# Side-chain changes in a minibinder against ribosomal protein bL12

The surface covered by the starting binder lay mainly on the target's N-terminal helices and the loop after them, a hydrophobic patch bordered by lysines. The target was bL12, a protein of the bacterial large ribosomal subunit, and the binder was an 87-residue minibinder with two helices.

Target sequence: MAFNKDQFIEDLKNMTVLELKEVVEAIEETFGVSAQPVAVAAGAGAGAAAVEEKSEFDVILTGFGEKKTAVIKEVRTITGLGLKEAKDLVEAGGKAVKEGASKDEAEKIKAQLEAAGATVELK

Starting binder sequence: SYYEEMRDRAMVEMLRQMIEGTAYFRELFSNEVERLRKLFDKVKKKDKELAHSVDNEIVNLIDKKEILTKLIRVLAKVLAMYQAKLQ

Co-folded model of the target and the binder:
Amino acid sequence: MAFNKDQFIEDLKNMTVLELKEVVEAIEETFGVSAQPVAVAAGAGAGAAAVEEKSEFDVILTGFGEKKTAVIKEVRTITGLGLKEAKDLVEAGGKAVKEGASKDEAEKIKAQLEAAGATVELK
Amino acid sequence: SYYEEMRDRAMVEMLRQMIEGTAYFRELFSNEVERLRKLFDKVKKKDKELAHSVDNEIVNLIDKKEILTKLIRVLAKVLAMYQAKLQ
């Protein structure tokens, strides 16, 4: 069968977050691959880095350090999340605080979080 | 075999188009998140209920973008598998 790119995009538009997650999981299972970022494979992940073009950055909060409450406050300021949601995000670790930020915006957010004691990666 | 090679080449092309389409769709969400962040900043001190609604939609779009990013990653890995078969 011929692939229809426009129909594929339309199908994606109609999917919920749960349905999209299930598609990713089905691909992982069928082909024995992982959706995890290639950070652990930095030495082996040259091919993955080569196929991704980044004009925008995701600001990933990797840890909250010694000042958890200060980090939560900054996450609330940056994201606009409520207290519970911001606390959950900070405690989970490895979650994006901001996605699709410009280089300048991402660096500002990173500096703001690091000043509060957080550890941050730009991806 | 001739049929197996042609099928694998068709798979590579399909995967390339899926990645391109997914990236295009993810970019639409990136543009919408940017628009909503500006709206949030505009209304956050003036209308708390609207600000909350905008914030909730931003979170929803970020969740969808994260899943689309994962989809691109797995598709790229599968593409690499098929490209290796055709070397």
């Amino acid at each position: 069968m011929a692939f229809n790119k426009d129909q594929f995009i339309e199908d994606l538009k109609n999917m919920t977050v749960l349905e999209l997650k299930e598609v990713v999981e089905a691909i992982e299972e069928t082909f024995g691959v992982s959706a995890q970022p290639v950070a652990v494979a930095a030495g082996a992940g040259a091919g993955a880095a080569a196929v991704e073009e980044k004009s925008e950055f995701d600001v990933i909060l990797t840890g909250f350090g010694e000042k958890k409450t200060a980090v939560i406050k900054e996450v609330r300021t940056i994201t606009g999340l409520g207290l519970k949601e911001a606390k959950d995000l900070v405690e989970a670790g490895g979650k994006a605080v901001k996605e699709g930020a410009s280089k300048d915006e991402a660096e500002k957010i990173k500096a703001q979080l690091e000043a509060a004691g957080a550890t941050v990666e730009l991806k | 075999s001739y049929y197996e090679e042609m099928r694998d080449r068709a798979m590579v092309e399909m995967l390339r188009q899926m990645i391109e389409g997914t990236a295009y769709f993810r970019e639409l969400f990136s543009n919408e998140v940017e628009r909503l962040r500006k709206l949030f900043d505009k209304v956050k001190k003036k209308d708390k209920e609207l600000a909350h609604s905008v914030d909730n939609e931003i979170v929803n779009l970020i969740d969808k973008k994260e899943i689309l990013t994962k989809l691109i990653r797995v598709l790229a890995k599968v593409l690499a598998m098929y490209q290796a078969k055709l070397q």

On the binder's first helix, M14, Q17 and M18 gathered around target F3, while E20 paired with target K5. On its second helix, I67, L68, L71, V74 and V78 formed a nonpolar stripe along target L20, V24, I27, F31 and V33.

All structures and binding changes here were computed, and none was measured in a lab. Each mutation was made on the best design up to that point, called the template, and judged against it.

## Trial 1: R37F

With R37F, the binder was predicted to grip the target about as well as before. The arginine, on the first helix, had no steady partner. Phenylalanine lay against target T69 and L83 in a shifted pose, where binder T22 reached target L12 and binder E66 moved away from the like-charged target E99. These changes brought no net benefit, and the starting design remained the template.

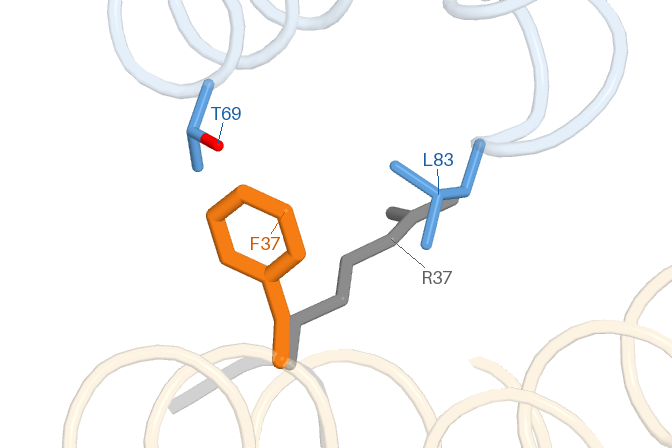
R37F near target T69 and L83, with the old binder laid onto the new pose, the old side chain gray, the new one orange and target residues blue. Only one of the repeated predictions is pictured each time, with dashes for its possible hydrogen bonds; some don't hold up in repeat predictions, and the text doesn't count them.

## Trial 2: N60F

Under N60F, the modelled interaction was essentially unaffected. Asparagine on the second helix only grazed target V17, and the larger ring did no more. The pose shifted, bringing binder T22 to target L12 and binder K64 to target L20 and the M15 backbone. The added hydrophobic surface apparently found little to cover, and N60 stayed.

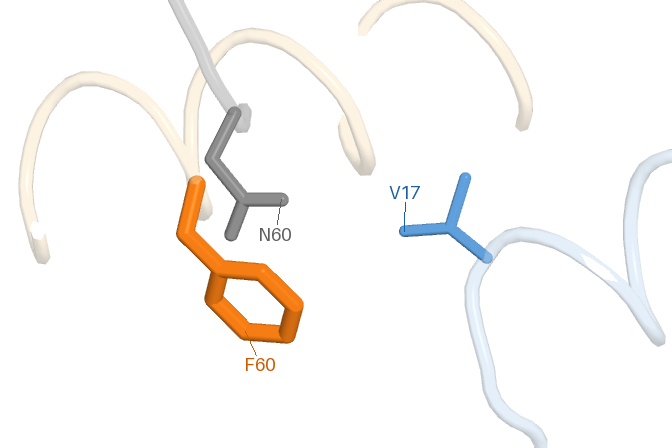
N60F beside target V17.

## Trial 3: L75K

When L75K was made, predicted binding fell sharply. Leucine had only brushed target I27, but it sat within the nonpolar stripe of the second helix. The variant could not be placed reliably on the target, so its contacts are unknown. A plausible cause is the cost of burying a charge among hydrophobic side chains, either at the interface or between the binder's helices. Leucine was retained.

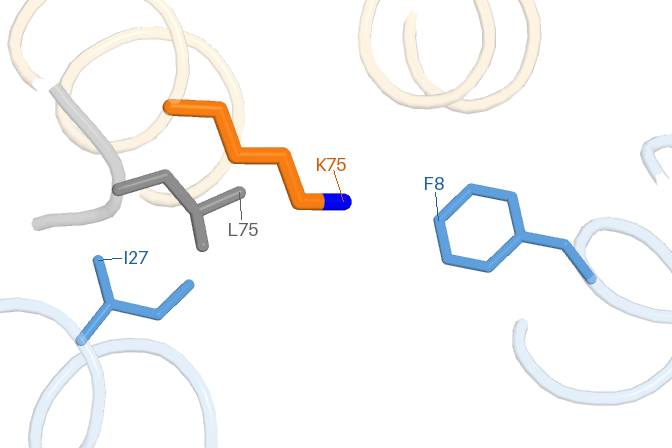
L75K with target F8 and I27.

## Trial 4: K70M

With K70M in place, the target was engaged about as well as by the template, according to the prediction. Both side chains rested on target V24 and A35, suggesting that this second-helix position used lysine's hydrocarbon stem more than its charge. A shift in pose brought binder R73 onto target A35 and separated binder E66 from target E99. The mutation was not kept.

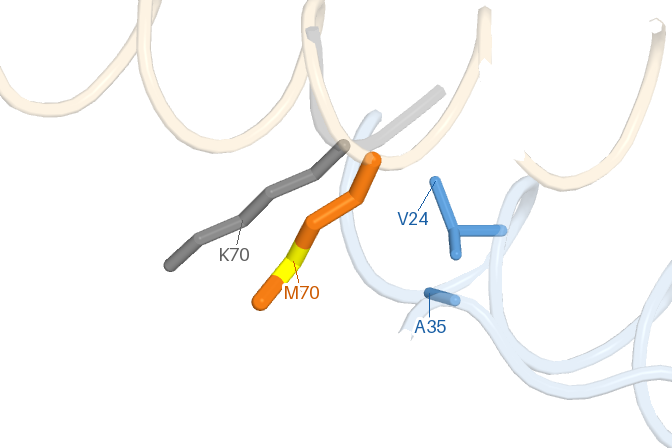
K70M against target V24 and A35.

## Trial 5: M18V

With M18V, the binder was expected to grip the target less well. Methionine had extended from the first helix to the rings of target F3 and F8, whereas the valine variant gave no dependable pose. Valine is shorter and branches close to the backbone, so it may have failed to fill the space beside those rings. M18 stayed.

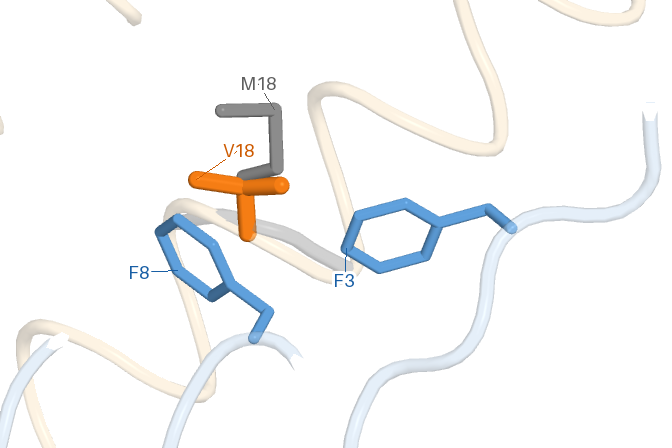
M18V near target F3 and F8, with the variant laid onto the earlier design's pose.

## Trial 6: R37H

Under R37H, the computed interaction was about the same. Where arginine had lacked a lasting contact, histidine met target K73, as did binder I62 in the altered pose. Binder E66 again left the vicinity of target E99. As with phenylalanine here, new contacts did not translate into an advantage, and the template was unchanged.

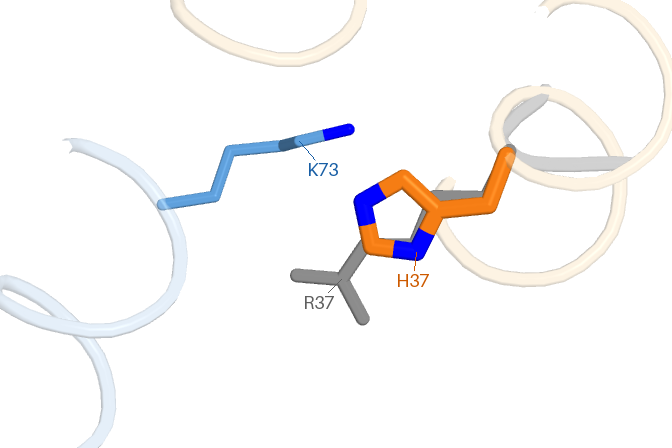
R37H beside target K73, with the old binder laid onto the new pose.

## Trial 7: F25V

When F25V was made, predicted binding rose by a large margin. Phenylalanine on the first helix had touched target L12 and K13. Valine kept those contacts and added target I9, and its neighbours closed in too: binder T22 met target L12, binder Y24 met target I9, and binder L28 met target K13.

The likely explanation is that the bulky ring had propped this stretch of helix away from the target, so a smaller side chain let more of it settle. The F25V design became the template.

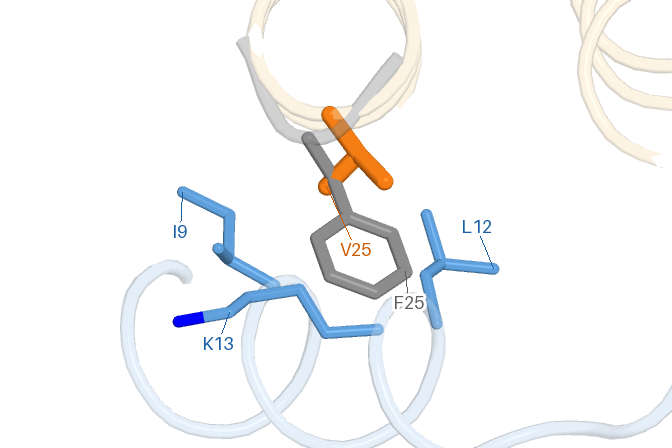
F25V among target I9, L12 and K13, with the old binder laid onto the new pose.

## Trial 8: H52K

With H52K in place, the target was predicted to be engaged as well as by the template. Neither histidine nor lysine made a persistent target contact from this early part of the second helix. The added positive charge seemingly had nothing to act on in this pose, and H52 was retained.

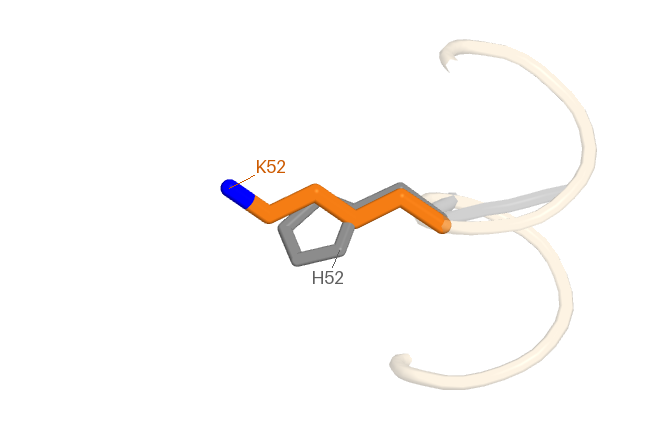
H52K with the old binder laid onto the new pose and no target residue near enough to draw.

## Trial 9: D55A

With D55A, the binder's modelled grip on the target improved. Aspartate on the second helix had no steady partner, while alanine sat against target A115, in a helix near the target's C-terminus. The pose shifted, and salt bridges formed from binder R26 to target D104 and from binder R37 to target E107, although R37 also approached the positive target K110.

Removing a carboxylate may have eased the approach to a helix with acidic residues of its own, and alanine also favours helical structure. D55A was carried forward, making the template F25V+D55A.

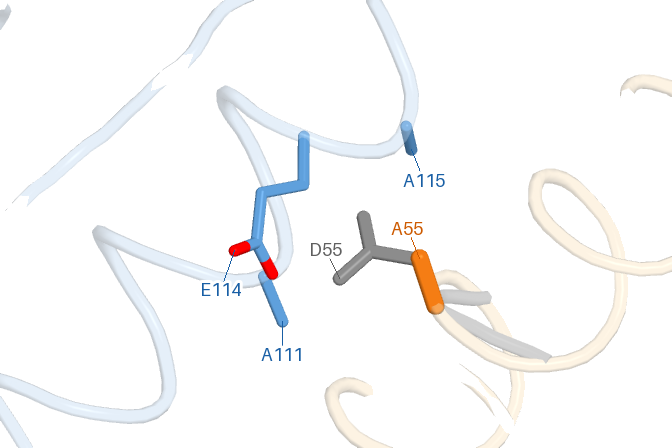
D55A near target A111, E114 and A115, with the old binder laid onto the new pose.

## Trial 10: R37Q

Under R37Q, interaction with the target was predicted to be disfavoured. In this template, binder R37 formed salt bridges with target E107 and E114 and lay along target K110. Glutamine, shorter and neutral, barely reached target E107. The lost charge pairing probably outweighed any relief from repulsion by the lysine. That would also explain why replacing the arginine had cost nothing earlier, when it had no partners. R37 stayed.

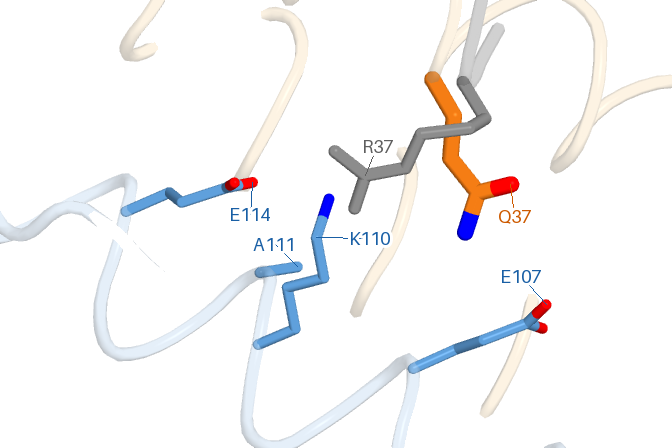
R37Q facing target E107, K110, A111 and E114.

## Trial 11: R37S

When R37S was made, computed binding dropped steeply. Serine held none of arginine's contacts with target E107, K110 and E114. Elsewhere, binder D41 came close to the like-charged target E114, binder V59 lost target A111, and binder R73 lost its packing and backbone hydrogen bond with target A35. This wider loosening may explain why serine cost more than glutamine. The template kept its arginine.

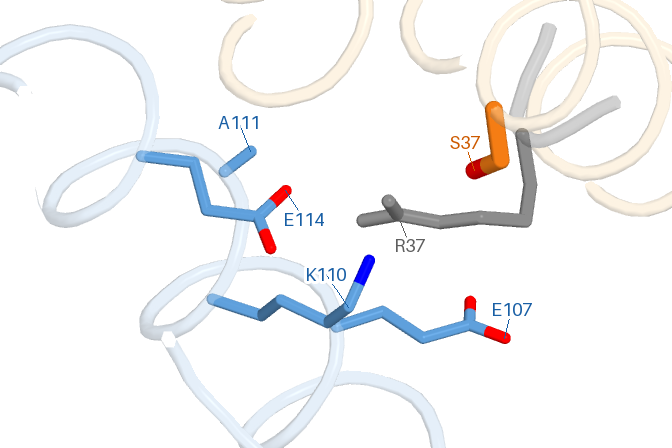
R37S facing target E107, K110, A111 and E114.

## Trial 12: V25D

With V25D in place, modelled engagement of the target matched the template's. Aspartate still touched target I9 and K13 but no longer L12, and binder L28 lost target K13. That nearby lysine may have helped accommodate the negative charge. The result suggests that the earlier gain here owed more to removing the ring than to valine's hydrophobicity. V25 was retained.

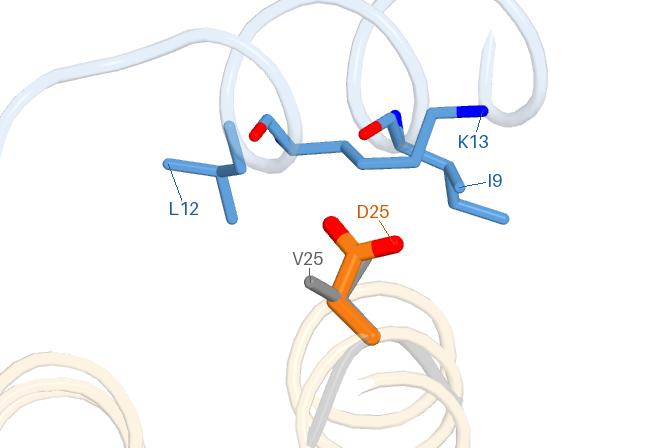
V25D among target I9, L12 and K13.

## Trial 13: D63F

With D63F, the binder was predicted to hold the target more weakly. Aspartate on the second helix had formed a salt bridge with target K108. Phenylalanine could lean on that lysine but could not pair with its charge. Binder V59 also lost target K108, and binder I62 lost target D104, so the ring may have crowded its neighbours off the surface. D63 stayed.

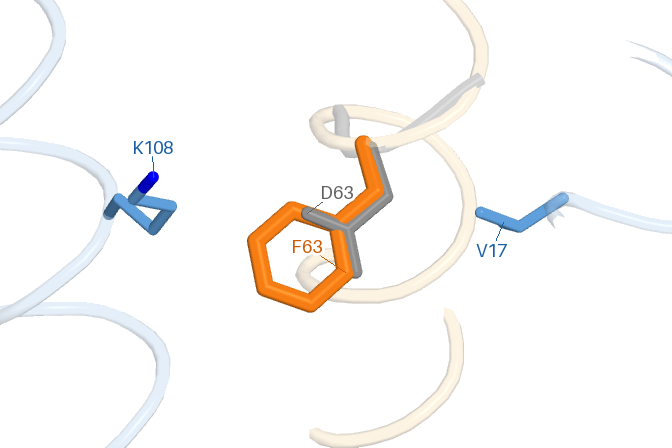
D63F with target V17 and K108.

## Trial 14: K70R

Under K70R, the predicted interaction was neither favoured nor disfavoured. Arginine covered target V24 and A35 as lysine had, and binder Y82 settled onto target F31. Taken with the methionine variant, this points to a position served by a long side chain, with little preference about its tip. The template kept K70.

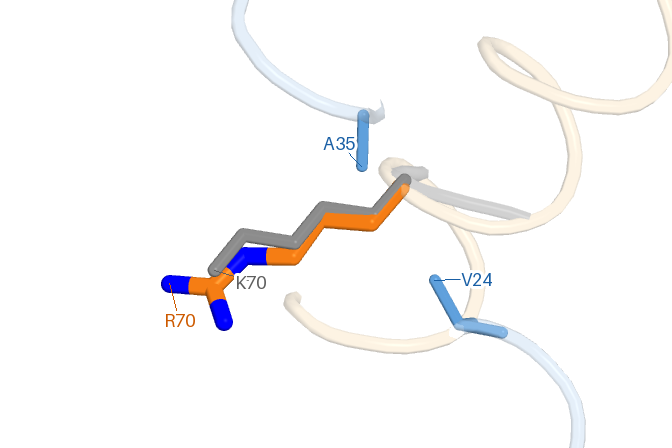
K70R against target V24 and A35.

## Trial 15: Y82H

When Y82H was made, expected binding stayed put. Tyrosine, near the end of the second helix, only skimmed target F31, and histidine did likewise. The position appeared too peripheral for a smaller, more polar ring to matter, and the mutation was not adopted.

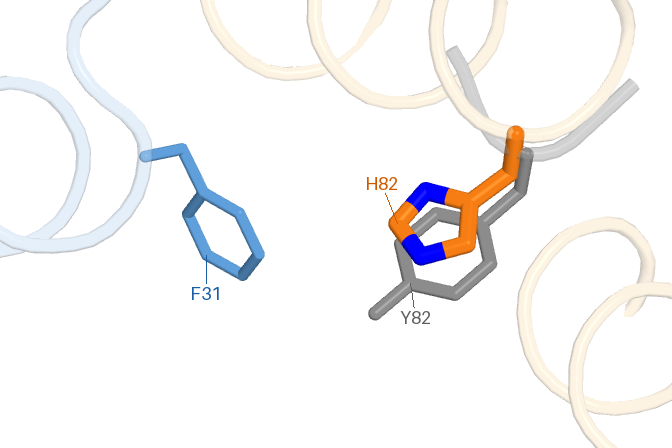
Y82H beside target F31.

## Trial 16: M18W

With M18W in place, the target was computed to be engaged about as well as by the template. Tryptophan took over methionine's contacts with target F3 and F8. Farther off, binder R26 gained a salt bridge to target E53, while binder K48 lost its bridge to target E66. Given the loss with valine, this site seemed to need reach, with no reward for extra bulk. M18 was retained.

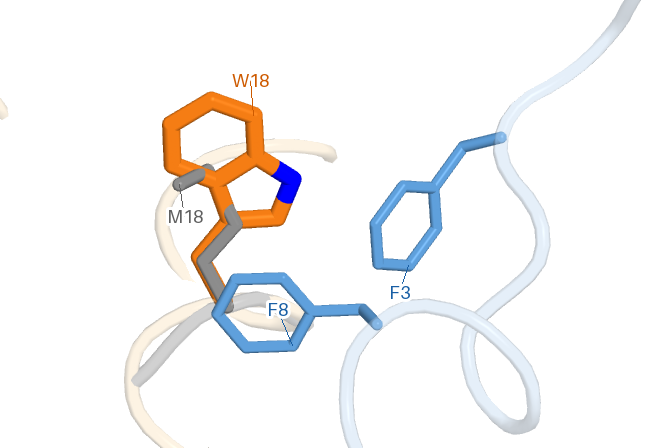
M18W against target F3 and F8.

## Trial 17: K77L

With K77L, the binder's predicted grip was about the same. Lysine, late in the second helix, had rested on target V33 and hydrogen-bonded to the backbone of target S34 and Q36. Leucine preserved only the packing. Those hydrogen bonds may have been worth little, as is common where water competes for the same groups. The template was unchanged.

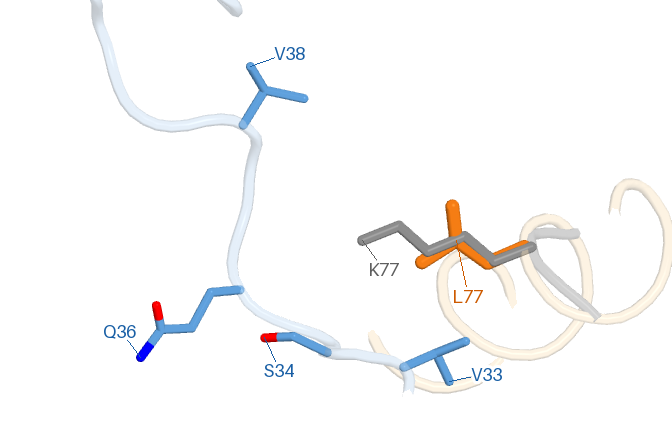
K77L alongside target V33, S34, Q36 and V38.

## Trial 18: V59I

Under V59I, the modelled interaction was effectively unchanged. From the second helix, both side chains fitted against target K108, A111 and Q112, while in the variant binder D41 drew near the like-charged target E114. There was apparently room for another carbon but no net gain from it, so V59 stayed.

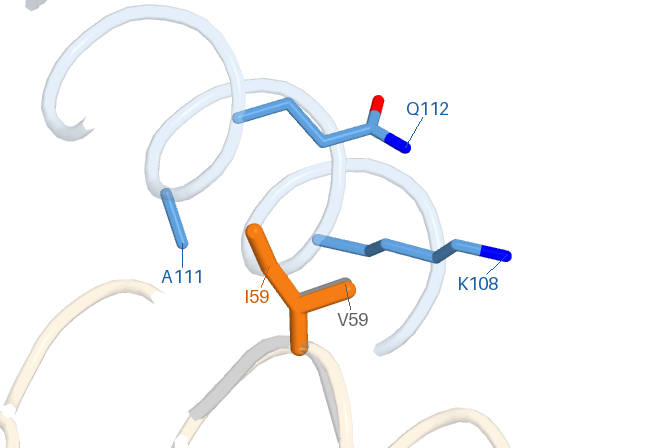
V59I against target K108, A111 and Q112.

## Trial 19: V25A

When V25A was made, predicted binding held level. Alanine kept target L12 but gave up valine's contacts with target I9 and K13. Binder A55 gained target E114, and the salt bridge from binder K48 to target E66 disappeared. Tolerance of so small a residue again suggested that avoiding bulk mattered most here. Valine was retained.

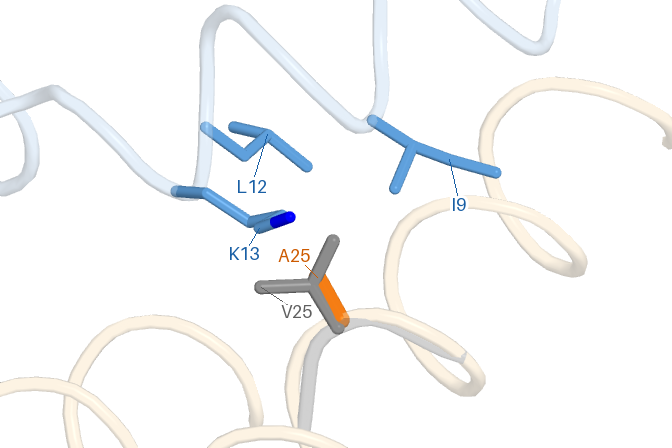
V25A among target I9, L12 and K13.

## The resulting design

The best design in the series was F25V+D55A, which was predicted to bind far better than the start.

Final binder sequence: SYYEEMRDRAMVEMLRQMIEGTAYVRELFSNEVERLRKLFDKVKKKDKELAHSVANEIVNLIDKKEILTKLIRVLAKVLAMYQAKLQ

Its interface was modelled with confidence and spanned both the target's hydrophobic N-terminal region and the charged helical face from target D104 to A115.

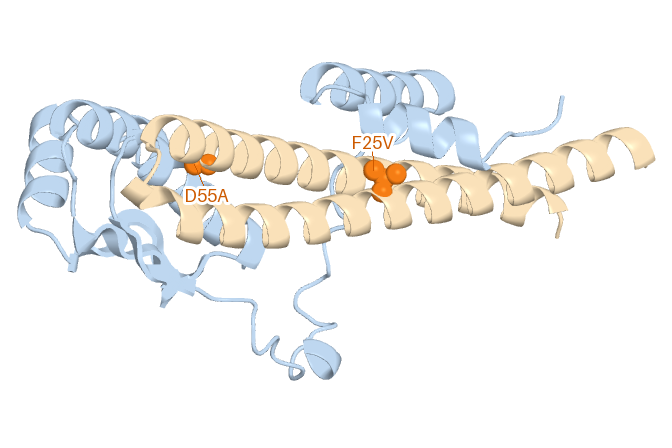
The whole final complex, with the target pale blue, the binder pale orange and the side chains changed by F25V+D55A as orange spheres.

## What this target wants from a binder

Over the target's N-terminal patch, the predictions favoured a continuous nonpolar face, supplied by binder I67, L68, L71, V74 and V78. Those residues were not varied, but lysine at neighbouring binder position 75 was very costly. Binder position 18 did best with a long or large hydrophobic residue against target F3 and F8. Binder position 25 favoured a compact one, with valine, alanine and aspartate performing alike.

Along the target's C-terminal helix, the predictions favoured complementary charges around small hydrophobic contacts. That meant binder R37 facing target E107 and E114, binder D63 facing target K108, alanine at binder position 55, and valine or isoleucine at 59. Binder positions 70, 77 and 82 tolerated the replacements tried. So did 52 and 60, although both were tested before the final pose arose, in which binder H52 contacted target A115.

The choices to avoid in the binder, as far as these predictions went, were a bulky ring at 25, a short branched residue at 18, a positive charge at 75, aspartate at 55, and removal of the charges at 37 and 63 once they had partners on the target.